# Fitting a helical minibinder to a MarR family regulator

A tryptophan, with its broad indole ring, is the landmark of the binding site on this target, a MarR family winged helix-turn-helix transcriptional regulator. The site also includes nonpolar helix faces, a proline-glycine loop and several charged side chains. The binder is a 76-residue minibinder with three helices.

Target sequence: MTQLHVMRARQLFRDLGLHPGHELLMMYLWDTGPRRQSDLAAAFDTDSASMTRTVQRLERAGFVRRRPDPSDGRATLVETTPAGMALRGQVEKLWADLEDVTTGDMTQDERRVLLHGLERVEDNLAARQRPDPASAD

Starting binder: SEEEREELFEIGKKLYREAEKRFKGKPELGKLKFLRNEIEKAYKKKDVERQLWWLRRMIYLFGIFVEELEEEEENQ

Predicted structure:
């Protein structure tokens, strides 16, 4: 992953009005339909305050709305808006554009070199996982 | 191949362990954990293309989050 690819990804997210990472919540909601905010917090292993801030940002952007859960009025449901559903195609295009830049510039040999570099990261992880006397398993 | 599937899975685990170090206590970690879980689902289904698809998303977002973290440190 080069710095140019990171800069391009950041620009593409800015063009969509999304903070990076927030598209994952949209992707989850497109697949599941409306979800309790507590279920979203669990799915993303984050606390309720952090999830509330994320949902509020998406709501201000017009991509989701919150409403009371009919089965439990103390719970909040988060659902996509029409604008949030329309965003699906743009997010899919964002990732396709990034793939074209990455894949279109790489030959099969260059892909192999990248995989070899990632193998070196794996070797470092193996060295770091040498048995600790206190936790031999 | 089976070796490639295993290598990609190990790479995702290594990346997540790096994420734990850099993003301890930050909401970015939960997002990277979600991506690791999707990689694991694809690995279990032996869907190497989907495994690579999710790993690329994880690599991109990891890079963005690291750059954002470094900008915060520069603005101290």
């Amino acid at each position: 992953m080069t710095q140019l690819h990171v800069m391009r990804a950041r620009q593409l997210f800015r063009d969509l009005g999304l903070h990076p990472g927030h598209e994952l919540l949209m992707m989850y909601l497109w697949d599941t339909g409306p979800r309790r905010q507590s279920d979203l917090a669990a799915a993303f292993d984050t606390d309720s305050a952090s999830m509330t801030r994320t949902v509020q940002r998406l709501e201000r952007a017009g991509f989701v709305r919150r409403r009371p859960d009919p089965s439990d009025g103390r719970a909040t449901l988060v659902e996509t808006t029409p604008a949030g559903m329309a965003l699906r195609g743009q997010v899919e295009k964002l990732w396709a554009d990034l793939e074209d830049v990455t894949t279109g510039d790489m030959t099969q040999d260059e892909r192999r070199v990248l995989l070899h570099g990632l193998e070196r990261v794996e070797d470092n992880l193996a060295a770091r996982q040498r048995p600790d006397p206190a936790s031999a398993d | 191949s089976e070796e490639e599937r295993e290598e990609l899975f190990e790479i995702g685990k290594k990346l997540y362990r790096e994420a734990e170090k850099r993003f301890k206590g930050k909401p970015e970690l939960g997002k990277l954990k979600f991506l690791r879980n999707e990689i694991e689902k694809a690995y279990k289904k032996k869907d190497v293309e989907r495994q690579l698809w999710w790993l690329r998303r994880m690599i991109y977002l990891f890079g963005i989050f690291v750059e954002e973290l470094e900008e915060e440190e520069e603005n101290q």

Nothing here is measured at the bench, so structures and binding outcomes alike are computed predictions. Each candidate is built from, and compared with, the working design, meaning the best binder so far. All replacements are in the binder.

## Phe34Leu and Leu35Ala

On binder helix 2, Phe34 rests against target Tyr28 and Phe44, and Leu35 against target Leu24. The binder bearing Phe34Leu and Leu35Ala is predicted to engage the target far less tightly than the starting design does. No reliable bound arrangement emerges. The smaller side chains probably bury too little nonpolar surface, though their separate effects are unknown.

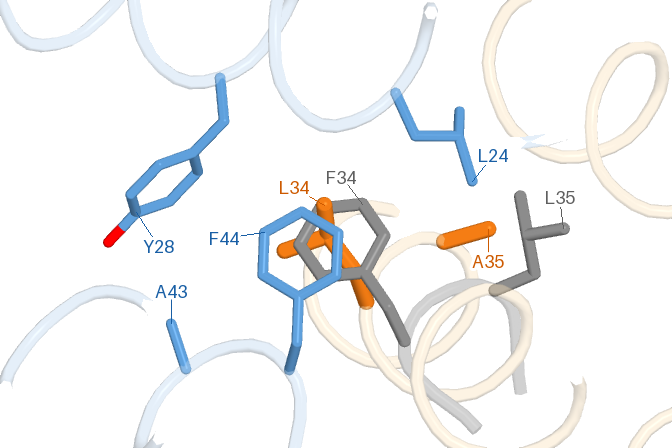
Phe34Leu and Leu35Ala, with old side chains in gray, new ones in orange, and target Leu24, Tyr28 and Phe44 in blue. Only one of the repeated predictions is pictured each time, with dashes for its possible hydrogen bonds; only those that persist from model to model count as bonds in the text.

## Glu71Arg

Glu71, on binder helix 3, forms a salt bridge with target Arg10. The Glu71Arg variant is expected to bind less tightly than the working design. Its position on the target is uncertain, but the reversed charge plausibly turns attraction into repulsion.

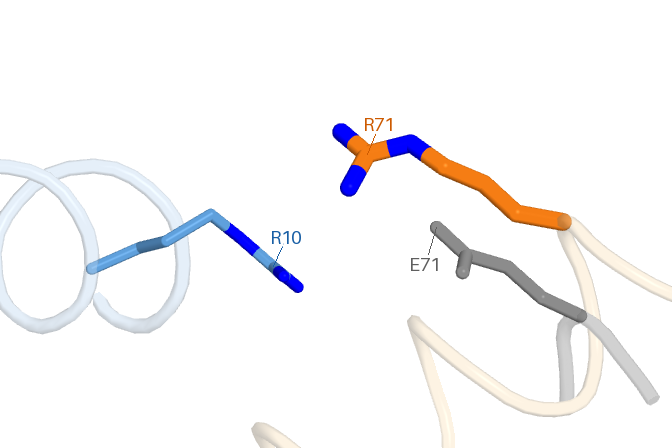
Glu71Arg beside target Arg10.

## Arg56Gln and Phe65Met

Along binder helix 3, Arg56 lies against target Glu99, and Phe65 covers the target loop at Pro20 and Gly21. Set against the working design, the Arg56Gln and Phe65Met variant is a far weaker predicted binder. It cannot be placed with confidence. Losing the positive charge, the flat ring or both could be responsible.

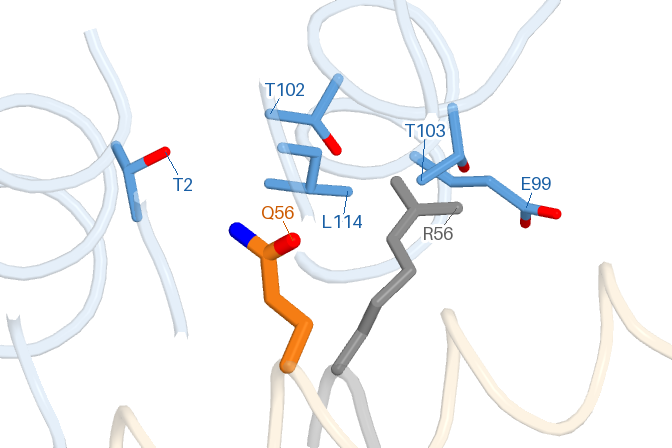
Arg56Gln with target Glu99, Thr102 and Thr103.

## Tyr60Val

Tyr60, on binder helix 3, touches target Met1, Trp95 and Leu98 and hydrogen-bonds to target Thr102. What Tyr60Val does to this binder is raise its predicted affinity greatly. Val60 keeps only the Trp95 contact, so contacts alone do not explain the gain. Perhaps the bulky tyrosine hinders the seating of the helix, whereas a compact side chain fits. This candidate becomes the working design.

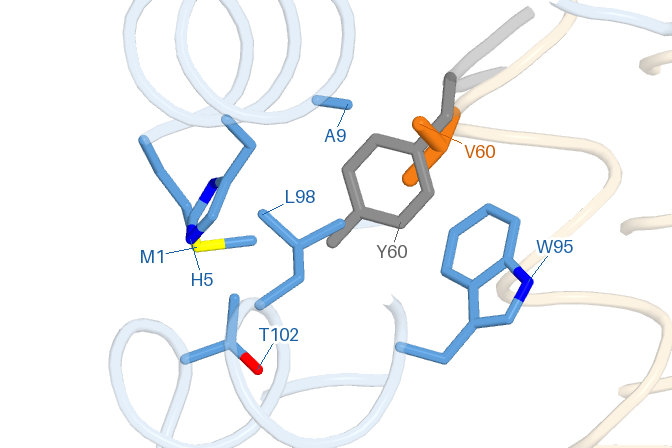
Tyr60Val with target Met1, Trp95, Leu98 and Thr102.

## Glu71Asn

Binder Glu71 still pairs with target Arg10. The predicted effect of Glu71Asn is that binding gets much weaker. The short, neutral asparagine finds no lasting partner, and binder Glu67 leaves target Val6. New salt bridges, from binder Glu68 to target Arg10 and binder Glu7 to target Arg111, apparently cannot make up for the original pairing.

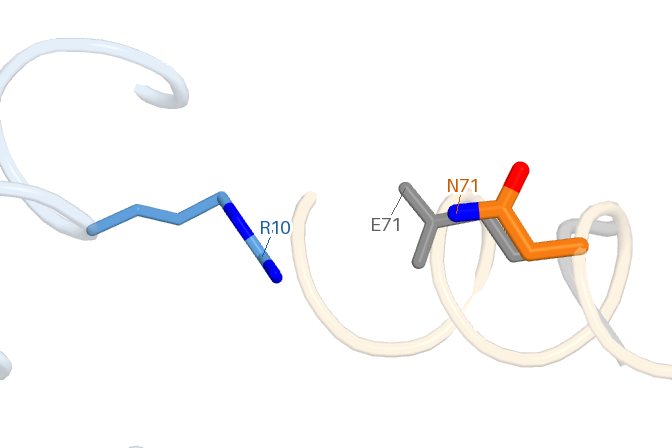
Glu71Asn beside target Arg10.

## Leu61Gln

Leu61, on binder helix 3, nestles among target Phe13, Pro20, Gly21 and Leu24. The computed verdict on Leu61Gln is much poorer binding. The complex has no dependable structure. A polar amide is probably costly here, because it must shed water to enter largely nonpolar surroundings.

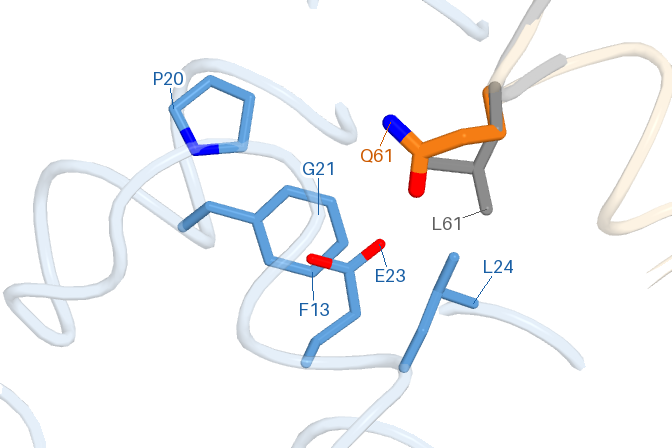
Leu61Gln with target Phe13, Pro20, Gly21 and Leu24.

## Trp54Phe and Arg57Phe

On binder helix 3, Trp54 contacts target Met27, and Arg57 leans on target Trp95. With Trp54Phe and Arg57Phe, the binder is modelled as holding the target far less tightly than the working design does. Its placement is unresolved. A smaller ring at 54 may cover the methionine poorly, and phenylalanine at 57 lacks a positive charge to attract the indole, but neither effect is isolated.

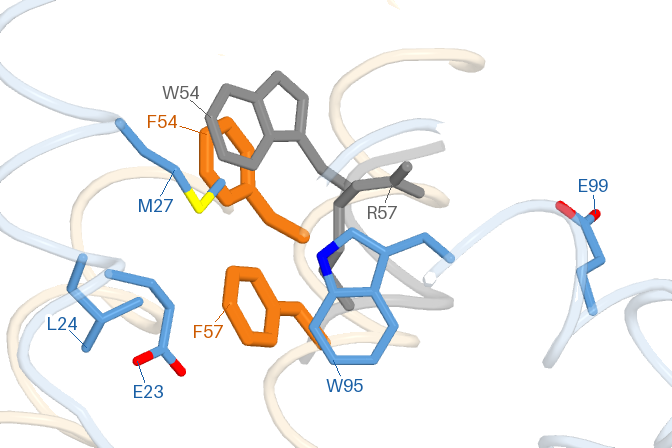
Trp54Phe and Arg57Phe with target Met27, Trp95 and Glu99.

## Lys14Asn and Leu61Ile

Lys14, on binder helix 1, forms a salt bridge with target Glu119, while binder Leu61 meets target Phe13, Pro20, Gly21 and Leu24. The Lys14Asn and Leu61Ile variant is expected to bind much less tightly than the working design. Asn14 touches target Leu118 instead, and binder Ile11 gains target Leu114. Ile61 meets target Leu24 and Trp95 but leaves Phe13 and the loop. The cost may lie in the lost salt bridge or in isoleucine's branching nearer the backbone.

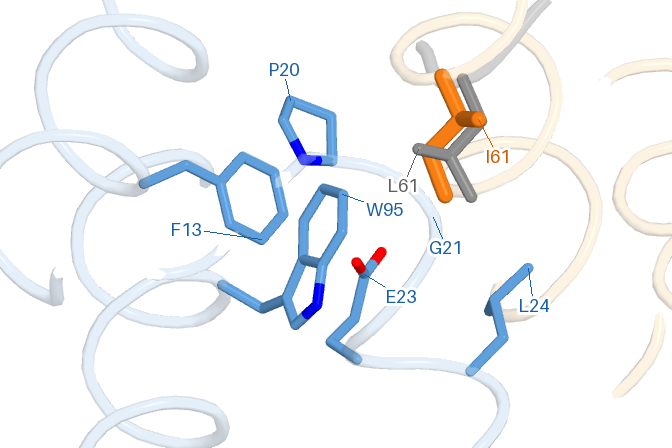
Leu61Ile with target Phe13, Pro20, Leu24 and Trp95.

## Arg56Phe and Arg57Ile

Binder Arg56 now forms a salt bridge with target Glu99 and a hydrogen bond to the target's Gly104 backbone, while binder Arg57 rests on target Trp95. Compared with the working design, the Arg56Phe and Arg57Ile variant is a weaker predicted binder. Phe56 contacts target Trp95, Leu98, Glu99 and Thr102, and Ile57 retains Trp95. The binder shifts, gaining contacts at target Leu115 and Glu119. The added packing seems not to repay the lost polar interactions.

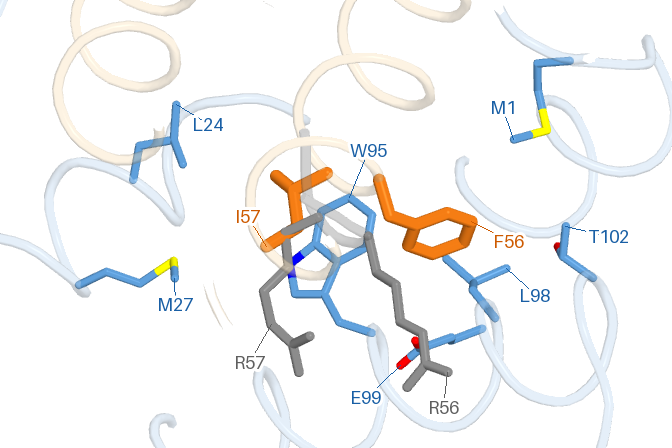
Arg56Phe and Arg57Ile with target Trp95, Leu98, Glu99 and Thr102.

## Arg56Lys and Arg57Ala

The same binder arginines, facing target Glu99, Gly104 and Trp95, become Lys56 and Ala57. What this pair does is lower predicted affinity sharply. Lys56 lies against target Trp95 and Leu98 without bridging to Glu99, and Ala57 touches target Met27 and Trp95. The binder shifts, its Arg50 pairing with target Asp31 and its Leu61 leaving target Phe13. A positive charge at 56 appears insufficient to preserve the arrangement when both arginines go.

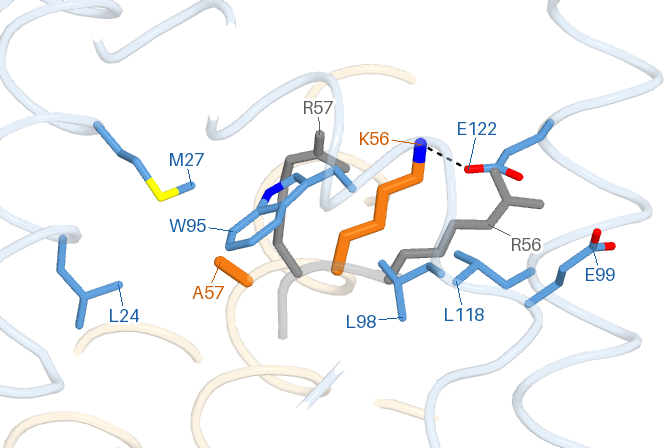
Arg56Lys and Arg57Ala with target Met27, Trp95, Leu98 and Glu99.

## Glu18Pro and Glu71Asp

Glu18, on binder helix 1, touches the like-charged target Glu122, and binder Glu71 pairs with target Arg10. The expected effect of Glu18Pro with Glu71Asp is much weaker binding. Neither new residue keeps a stable hold on the target. Proline may disturb its helix, and aspartate, a methylene shorter than glutamate, may fall short of the arginine.

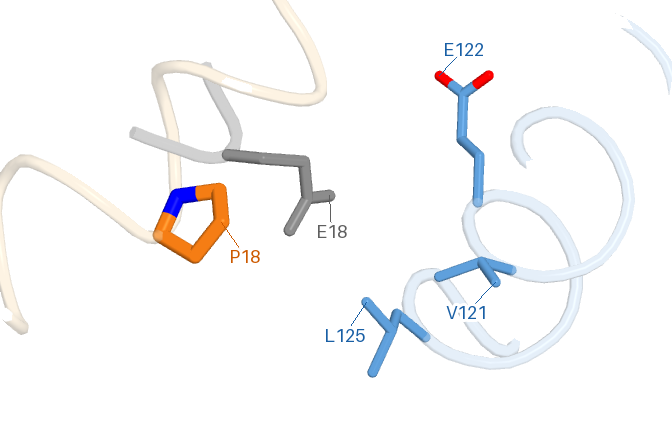
Glu18Pro with target Val121, Glu122 and Leu125.

## Leu61Tyr and Ile64Val

Binder Leu61 sits by the target's Pro20 loop, and Ile64, a helical turn along, touches target Val6, Ala9, Arg10, Phe13 and Pro20. The prediction for Leu61Tyr with Ile64Val comes down to poorer binding. Tyr61 gives up target Pro20 but reaches Trp95 and hydrogen-bonds to target Glu23. Val64 loses Ala9 and Phe13, and binder Arg56 loses its bridge to target Glu99. These losses plausibly outweigh the new hydrogen bond.

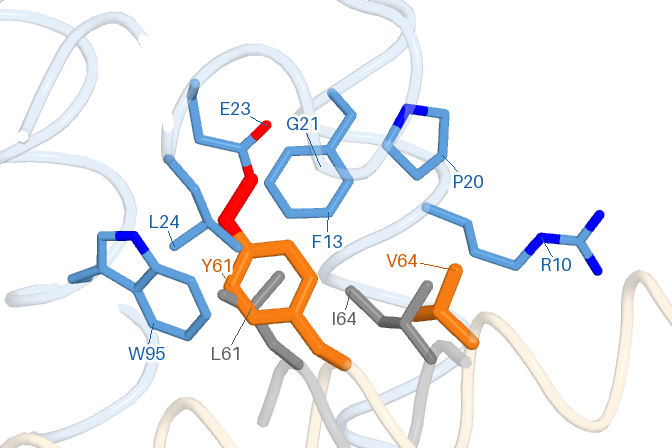
Leu61Tyr and Ile64Val with target Phe13, Pro20, Glu23 and Trp95.

## Glu18Arg and Arg57Ala

Binder Glu18 sits against target Glu122, and binder Arg57 against target Trp95. The binder bearing Glu18Arg and Arg57Ala is predicted to engage the target far less tightly than the working design does. Arg18 makes a salt bridge with Glu122, and Ala57 touches target Met27 and Trp95. Binder Glu38 approaches the like-charged target Asp31. As in the earlier Ala57 candidate, binder Arg50 pairs with Asp31 and binder Leu61 loses target Phe13. This recurrence suggests, without proving, that Arg57 helps position helix 3.

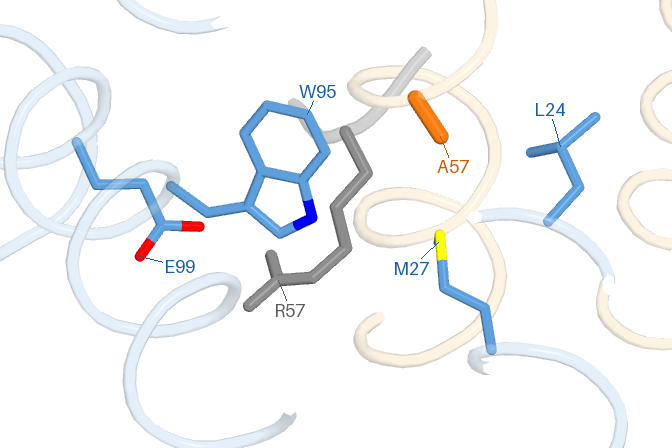
Arg57Ala with target Met27, Trp95 and Glu99.

## Glu7Val and Ile64Thr

Glu7, on binder helix 1, only grazes target Arg111, whereas binder Ile64 fills the patch around target Ala9, Phe13 and Pro20. The Glu7Val and Ile64Thr variant should, by prediction, bind far less tightly than the working design. No trustworthy complex results. Threonine's hydroxyl in a nonpolar patch is a plausible cause, although Val7 may contribute.

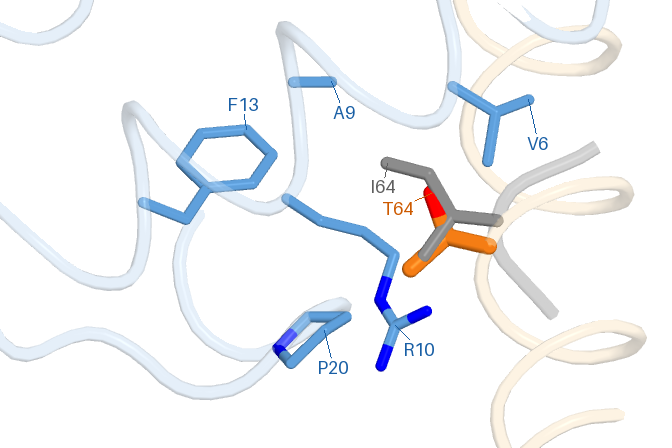
Ile64Thr with target Val6, Ala9, Arg10, Phe13 and Pro20.

## Glu70Arg

Glu70, on binder helix 3, forms a salt bridge with target Arg128. Set against the working design, the Glu70Arg variant is computed to be a roughly equivalent binder. Arg70 has no persistent partner, and binder Glu67 loses target Val6 and Arg10. These interactions seem to add little, perhaps because water competes for the charges. The replacement is not carried forward.

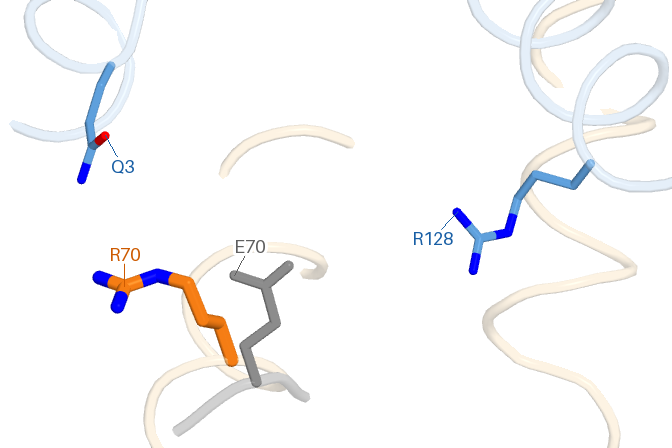
Glu70Arg with target Gln3 and Arg128.

## Lys31Phe and Phe34Trp

On binder helix 2, Lys31 touches target Gly21, and Phe34 rests on target Leu24, Tyr28 and Phe44. Together, Lys31Phe and Phe34Trp raise this binder's predicted affinity. Phe31 spreads across target Gly21, His22, Leu24 and Phe44, while Trp34 keeps its predecessor's partners. The rings probably bury more nonpolar surface, though neither can take sole credit. Both join Val60 in the working design.

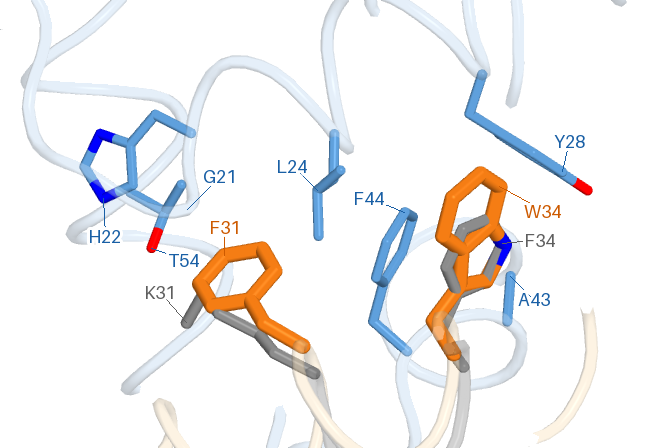
Lys31Phe and Phe34Trp with target Gly21, His22, Leu24, Tyr28 and Phe44.

## Glu71Ala

In the updated working design, binder Glu71 retains its salt bridge with target Arg10. The modelled effect of Glu71Ala is that binding gets weaker. Alanine makes no sustained target contact, and the missing charge pair is again the likely reason. Glu71 stays.

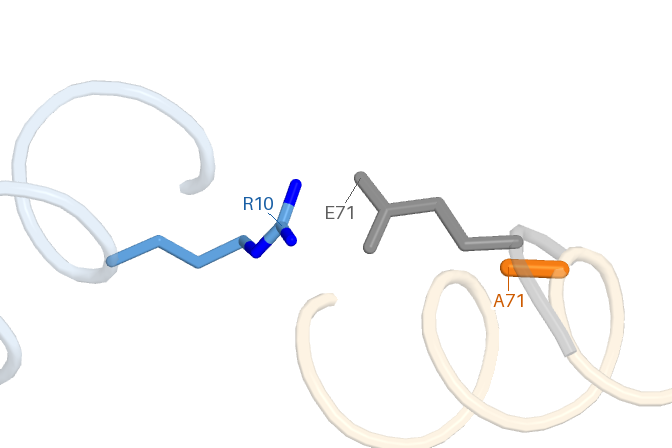
Glu71Ala beside target Arg10.

## Tyr60Val, Lys31Phe and Phe34Trp together

The best design overall carries these three replacements. It is predicted to bind far more strongly than the starting binder, and its interface is modelled with confidence.

Final binder: SEEEREELFEIGKKLYREAEKRFKGKPELGFLKWLRNEIEKAYKKKDVERQLWWLRRMIVLFGIFVEELEEEEENQ

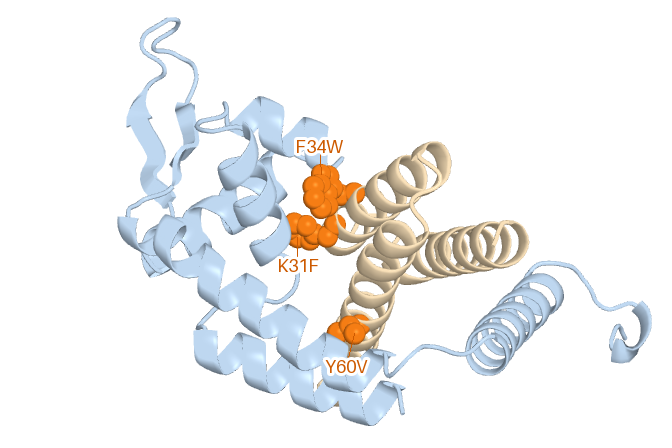
The whole final complex, with the target in pale blue, the binder in pale orange, and the side chains from Lys31Phe, Phe34Trp and Tyr60Val as orange spheres.

The predictions favor a closely fitted nonpolar face on binder helix 3: compact valine rather than tyrosine at 60 against target Trp95, with Leu61 and Ile64 over target Phe13 and Pro20. Glutamine at 61 is disfavored alone, and the other replacements at 61 and 64 fare poorly in pairs. On binder helix 2, the preference is for large aromatic side chains at 31 and 34, covering target Leu24, Tyr28 and Phe44, with Leu35 retained beside them.

Around this core, the predictions favor long charged side chains. The clearest case is binder Glu71 opposite target Arg10, where arginine, asparagine and alanine each lower predicted affinity. Arginines at binder positions 56 and 57, facing target Glu99 and Trp95, also appear preferred, although that evidence comes from paired replacements. Binder position 70 tolerates a charge reversal.

The changes to avoid, on these predictions, are polar groups in the nonpolar core, shrinking positions 34 and 35 together, and giving up the charge pairs with target Arg10 and Glu99, even in exchange for new contacts elsewhere.